The target was a type II toxin-antitoxin system HicB family antitoxin from Segatella.

Target sequence: MMEKIIVDVAWCDRNYGGSLGSNVPGAVVFTAPTLEALQKEAKESLEFHIEGLMENGEDVPEWLKNGDYEFEYNIIR

Starting nanobody (VHH), numbered sequentially rather than by an antibody scheme: EVQLVESGGGVVQPGGSLRLSCAASGFTLGPEHQYWYRQAAGIERELIASISRDDLILYVKSVKGRFTISRDNSENTMYLQMNSLRAEDTGLYYCATGLEDDFDEGSAEHWGQGTLVTVSS

Folding the sequences together gives this model.
Amino acid sequence: MMEKIIVDVAWCDRNYGGSLGSNVPGAVVFTAPTLEALQKEAKESLEFHIEGLMENGEDVPEWLKNGDYEFEYNIIR
Amino acid sequence: EVQLVESGGGVVQPGGSLRLSCAASGFTLGPEHQYWYRQAAGIERELIASISRDDLILYVKSVKGRFTISRDNSENTMYLQMNSLRAEDTGLYYCATGLEDDFDEGSAEHWGQGTLVTVSS
């Protein structure tokens, strides 16, 4: 089963800001100038975050390590 | 003439459904980012759903799971399917489009005149 990772998206000044939902351990935030770039940043920021958690010996759910997830986007303000 | 024309609004009971249409004429929807806004009495107009030119779909939490934004570029029309309607969904619904990739309402190039949705018993 694919897990759903919520991406909360806000428009601030000249960029989109994104943050990942609570089923991801820790806090992951990013910015991008377009929605296409935001999708790329969400994936890359999460992958970097997971790598760091594993290097620090922290517990990471298997579905995150396996990439068994999809992003789902919300508008916030 | 360049315009967006909304239709499909009306009076509906709570729990009911409506499908809003927004037909573009004088320009092509495909290259545009596309939006639905709503405005309740006494409240600022709010963005509730968007579909980007690349088909990324976003909703505010209050409508997610109940509303579905879609488009048909061959009909030059976008849609908002509204299910499980609540009294708080009452308001004037606007479609808007723009070439700028942002959620700034001031960047939108085209606006419809709005279609009224009333959810009441």

All structures and binding outcomes described here were computed, and none was measured in an experiment.

The first mutant made the substitution D101G in CDR3 of the starting design, which served as the current lead. Binder D101 had rested against target Y16, T34 and L35, forming hydrogen bonds with Y16 and the backbone of L35. With D101G, the modelled complex seemed far more loosely bound, and the substitution was dropped. The mutant could not be placed reliably on the target. Glycine has no side chain to accept hydrogen bonds and also makes a loop more flexible, so the change probably removed an anchor for CDR3.

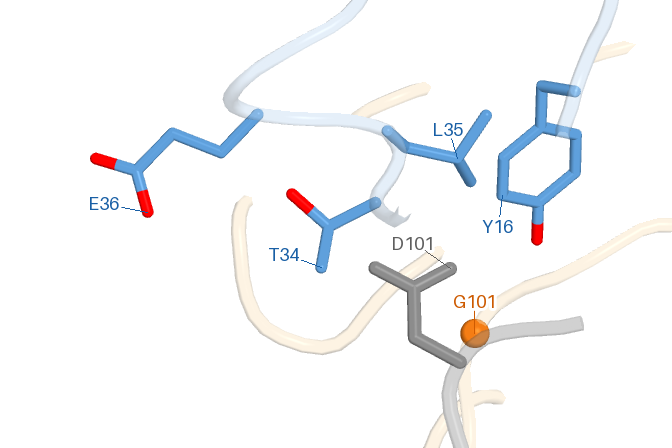
D101G laid onto the earlier design's pose, with the old side chain in gray, the new residue in orange and target Y16, T34, L35 and E36 in blue. Dashes in these pictures mark polar contacts in a single prediction; the text counts only contacts that most of the models share.

D102S changed the next residue in the loop. Binder D102 had packed against target W11 while its backbone formed a hydrogen bond with target Y16. With D102S in place, predicted binding was stronger than for the current lead, and this mutant took over. Serine kept both interactions, so the contacts alone did not explain the gain. A smaller, uncharged residue may simply have been easier to accommodate beside the tryptophan ring, where a carboxylate would be partly shielded from water.

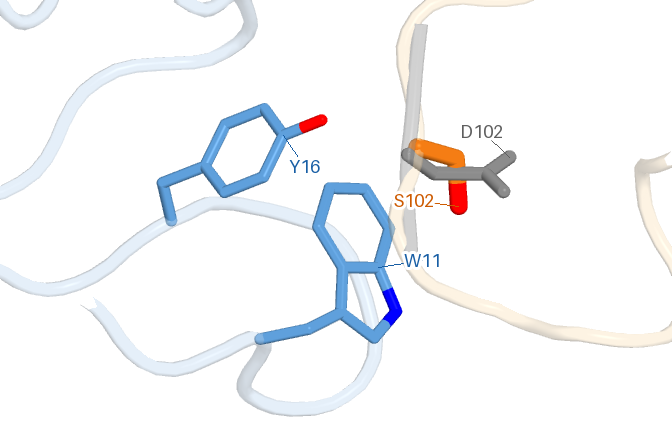
D102S beside target W11 and Y16.

The next mutant combined D101L and F103Y. Binder D101 had hydrogen-bonded to target Y16 and the L35 backbone, and binder F103 had sat among target W11, Y16, L35 and I75. With both substitutions in place, the binder was predicted to underperform the current lead by a wide margin. No dependable binding arrangement emerged. Leucine could not supply the aspartate's hydrogen bonds, and tyrosine added a hydroxyl to a ring in largely hydrophobic surroundings. Either could have hurt, and the pair did not separate their effects.

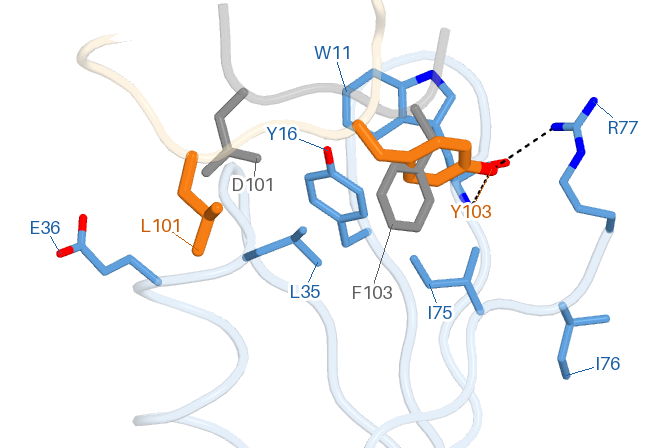
D101L and F103Y with target residues including W11, Y16, L35 and I75.

L58I exchanged a CDR2 leucine for its isomer. Binder L58 had lain against V9, Y73 and I75, all on strands of the target. As far as predicted binding went, L58I was highly detrimental. The binder's position became too uncertain for new contacts to be assigned. Isoleucine is about as hydrophobic as leucine but branches nearer the backbone, which suggested that this patch depended on the shape and reach of the side chain as well as its nonpolar character.

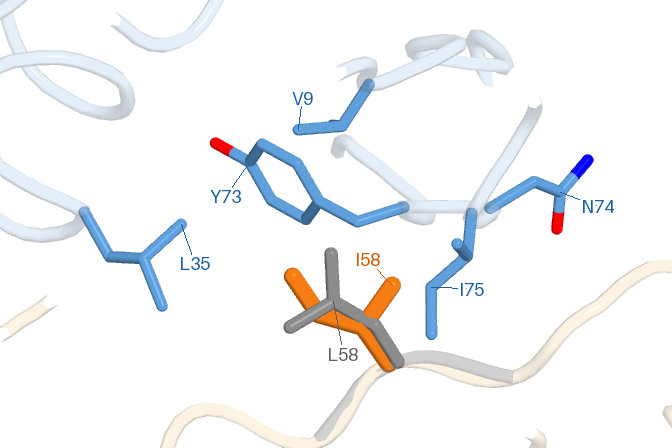
L58I with target V9, L35, Y73, N74 and I75.

S50G removed a small CDR2 side chain that had only grazed target I75. The short version for S50G was much worse predicted binding than for the current lead. Glycine still made marginal contact with I75, and binder L58 picked up packing against target L35, so the contacts offered no clear reason for the loss. One possibility was that serine helped maintain the local structure at the start of CDR2, supporting the residues that met the target more directly.

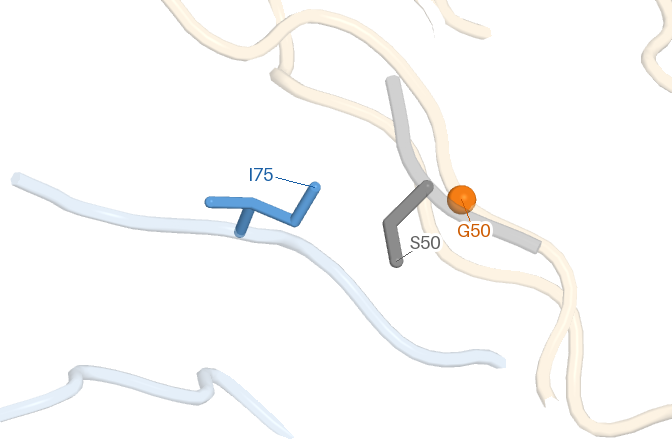
S50G near target I75.

S102V replaced the serine carried by the current lead, which had touched target W11 and made a backbone hydrogen bond with target Y16. With S102V, the binder was expected to bind far less tightly, so serine stayed. The prediction did not settle on a trustworthy complex. Valine branches right next to the backbone and restricts the shapes a loop can take, so it may have crowded W11 or disfavored the conformation needed to reach Y16.

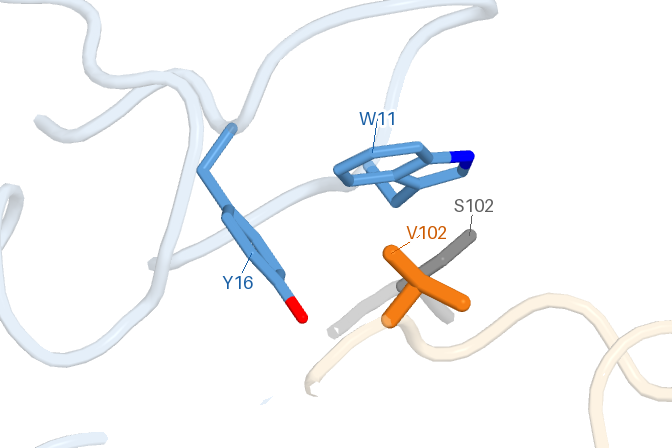
S102V with target W11 and Y16.

Another double mutant paired D101L with D104M in CDR3. Binder D101 had made its polar and packing contacts around target Y16, T34 and L35, whereas binder D104 had only brushed target W11. With these substitutions, the computed complex seemed much more loosely bound than that of the current lead. Its geometry was also unreliable. Loss of the D101 hydrogen bonds was a plausible cause, given the result for D101G, but a contribution from the methionine could not be excluded.

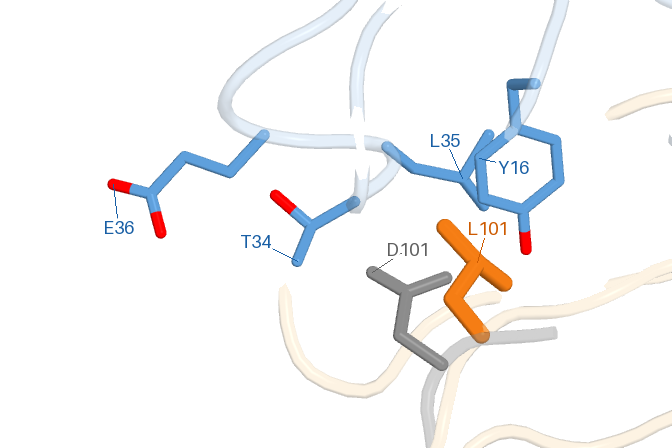
D101L laid onto the earlier design's pose, with target Y16, T34, L35 and E36.

Y59F took the hydroxyl off a CDR2 tyrosine. Binder Y59 had been linked to target I75 by a hydrogen bond between their backbones. With Y59F in place, predicted binding was about the same as for the current lead, which was kept. Phenylalanine preserved the bond to I75. Because that interaction ran through main-chain atoms on both sides, the tyrosine hydroxyl probably had little part in it.

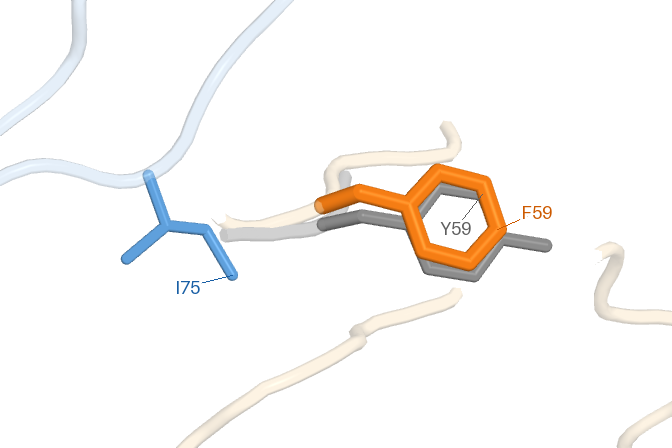
Y59F alongside target I75.

S50P put a proline in place of the CDR2 serine that had lightly touched target I75. With S50P in place, the binder was predicted to underperform the current lead, though less severely than with S50G. Proline packed more fully against I75, and binder L58 again gained contact with target L35. These additions did not account for the decline. Proline and glycine both lack serine's hydroxyl and have unusual backbone preferences, so each may have disturbed the structure supporting CDR2.

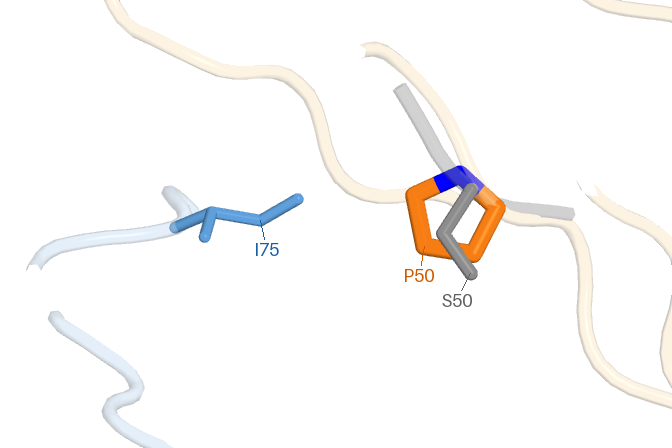
S50P near target I75.

D54G replaced an acidic residue in CDR2. Binder D54 had been close to target E36, which was also negatively charged. As far as modelled binding went, D54G was beneficial, and the mutant became the current lead, now carrying D54G and D102S. Glycine made no persistent contact with the target. The gain most likely came from relieving repulsion between the carboxylates, an example of how removing an unfavorable interaction can help without a favorable one taking its place.

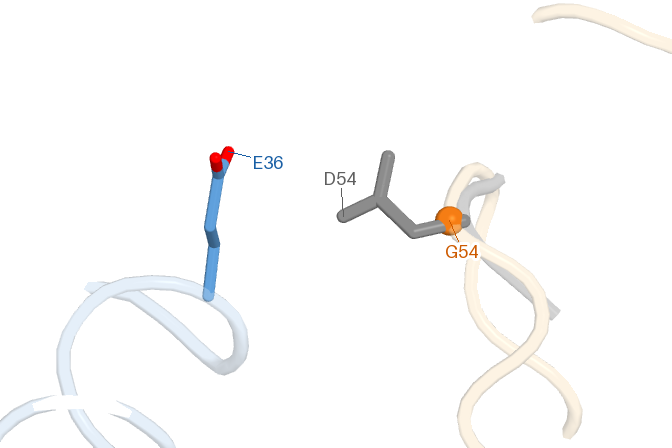
D54G with target E36.

F103K exchanged an aromatic CDR3 residue for a positively charged one. Binder F103 had been nestled against target W11, Y16, L35 and I75. In short, F103K was predicted to bind much worse than the current lead. No convincing placement on the target was found. Lysine lacks the broad, flat face of a phenyl ring, and burying its charge among aromatic and aliphatic side chains would probably have been costly.

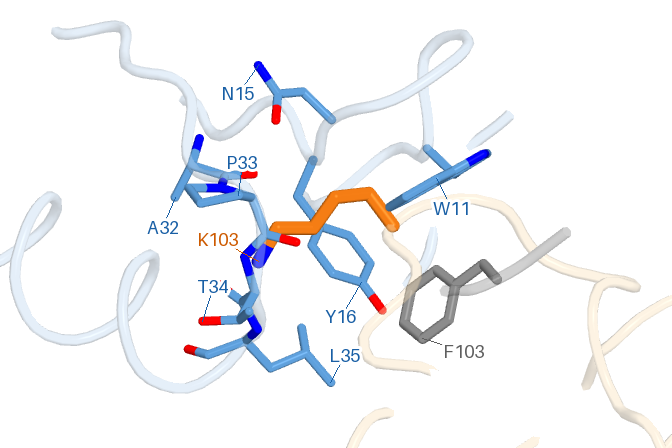
F103K laid onto the earlier design's pose, with target residues including W11, Y16, T34 and L35.

L56Y introduced an aromatic side chain into CDR2. Binder L56 had packed against the target's helical residues L35 and Q39 and its strand residue Y73. With L56Y, the binder was expected to bind much less tightly than the current lead. The resulting model was too uncertain to show what tyrosine touched. Leucine appeared to suit the space where helix and strand met, and a longer, more rigid side chain with a polar tip may not have fitted there.

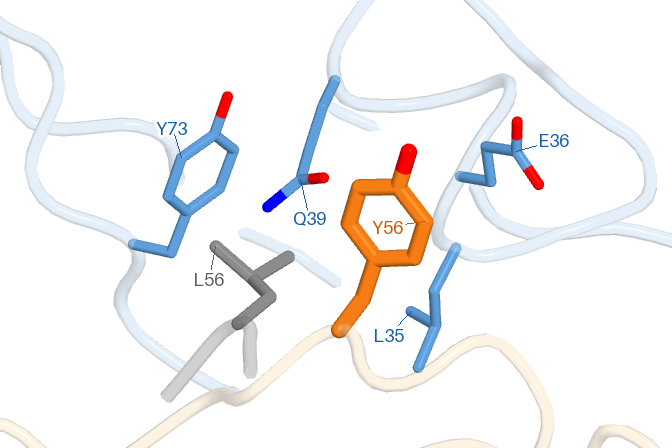
L56Y with target L35, E36, Q39 and Y73.

S102Y placed a tyrosine in CDR3, where binder S102 had leaned on target W11 and bonded through its backbone to target Y16. With S102Y, the predicted complex seemed far more loosely bound than that of the current lead. There was no well-defined binding mode, and so no evidence that the new ring stacked on the target's aromatic residues. Together with S102V, this suggested that the position had little tolerance for bulky side chains.

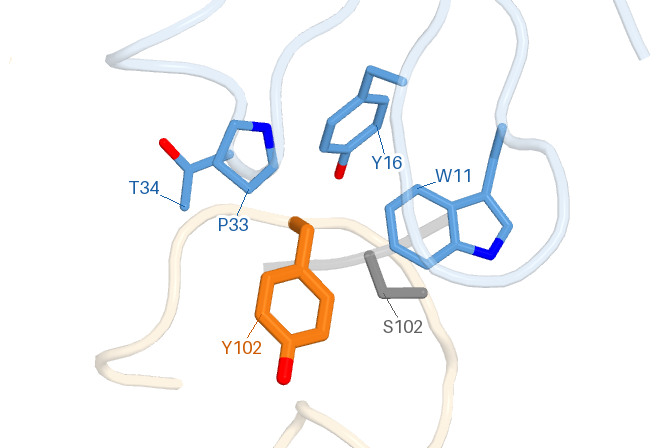
S102Y with target W11, Y16, P33 and T34.

L58V shortened the CDR2 side chain that had covered target V9, Y73 and I75. With L58V in place, computed binding was far weaker than for the current lead. As with L58I, the binder could not be positioned with confidence. Valine and isoleucine both branch at the beta carbon, and isoleucine had fared badly despite matching leucine in size. The simplest reading was that this surface favored leucine's shape, with the fork farther out from the backbone.

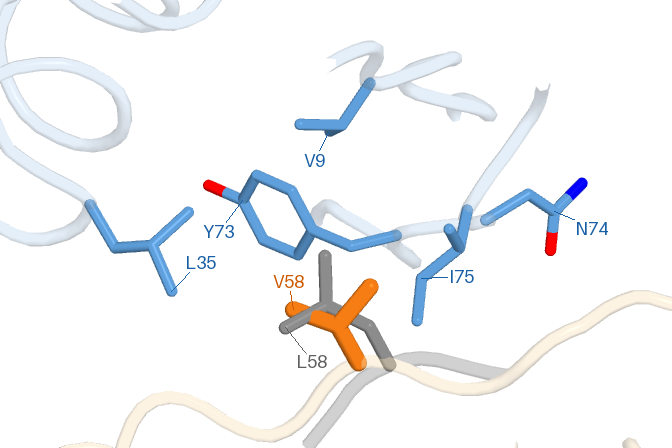
L58V with target V9, L35, Y73, N74 and I75.

E32Y in CDR1 and S102G in CDR3 were made together. Binder E32 had no lasting contact with the target, while binder S102 had packed on target W11 and made the backbone hydrogen bond to target Y16. With both substitutions in place, the binder was predicted to outperform the current lead and replaced it, retaining D54G.

Y32 likewise made no steady contact, and G102 kept the bond to Y16 but gave up the packing on W11. The surrounding contacts shifted. Binder D101 now touched target W11 and binder F103 reached target V9, while both stopped packing on target L35 and binder D104 lost its contact with W11. In CDR2, Y59 gained a backbone hydrogen bond with the backbone of target Y73. Glycine may have let CDR3 settle differently, consistent with the apparent preference for small residues at 102, but neither substitution was tested alone and the gain belonged to the pair.

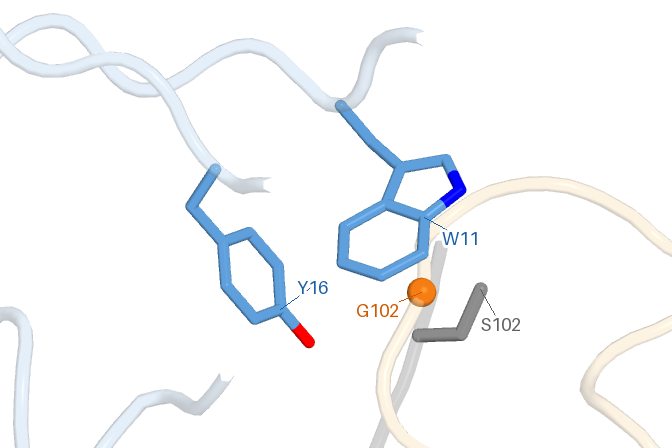
S102G with target W11 and Y16.

Y59F was then tested in this background, where the backbone of binder Y59 had bonded to the backbones of target Y73 and I75. As far as predicted binding went, Y59F was roughly neutral, and the current lead kept its tyrosine. Phenylalanine retained the bond to I75 but not the one to Y73. This suggested that the Y73 bond contributed little by itself and, as before, that the hydroxyl was dispensable.

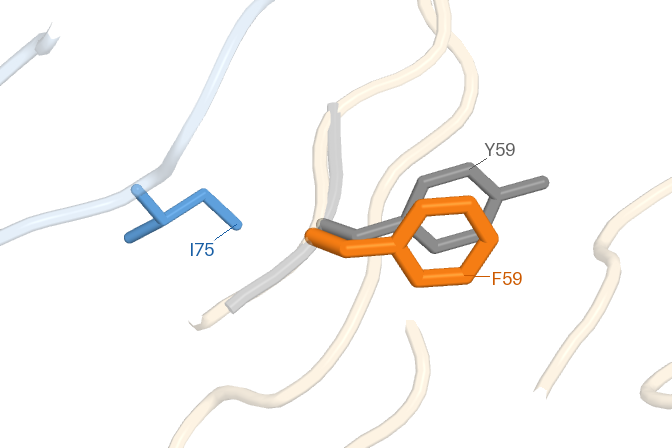
Y59F alongside target I75.

The best design overall carried E32Y, D54G and D102G relative to the start, with position 102 reached by way of serine. It was predicted to bind far better than the starting nanobody, and its interface was modelled with confidence.

Final sequence: EVQLVESGGGVVQPGGSLRLSCAASGFTLGPYHQYWYRQAAGIERELIASISRGDLILYVKSVKGRFTISRDNSENTMYLQMNSLRAEDTGLYYCATGLEDGFDEGSAEHWGQGTLVTVSS

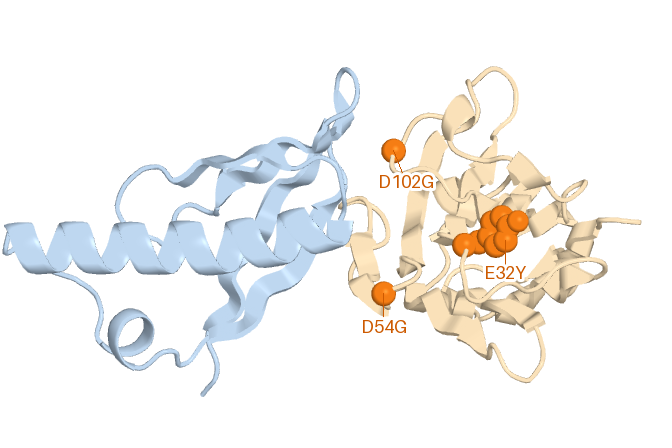
The whole final complex, with the target in pale blue, the binder in pale orange and the positions that differ from the start as orange spheres.

Taken together, the predictions favored a binder that covered the target's hydrophobic residues with closely fitting side chains. In CDR3, that meant phenylalanine at 103 against target V9, W11, Y16 and I75, with aspartate at 101 hydrogen-bonding to target Y16 and the L35 backbone. Between them, a small residue, serine or glycine, suited position 102 and its backbone bond to Y16. In CDR2, leucine was favored both at 56, against target L35, Q39 and Y73, and at 58, against target V9, Y73 and I75. Position 59 paired with the target strand through its backbone and accepted tyrosine or phenylalanine. The binder's framework also took part, although it was never varied: L47 and V60 packed on target I75, and K64 formed a salt bridge with target E72 and hydrogen bonds with N74 and the Y73 backbone.

The predictions disfavored a negative charge at binder position 54 near target E36, glycine or proline in place of S50, tyrosine at 56 and beta-branched residues at 58. In CDR3, they argued against losing the aspartate at 101, adding bulk at 102 or replacing the ring at 103 with a charged side chain such as lysine.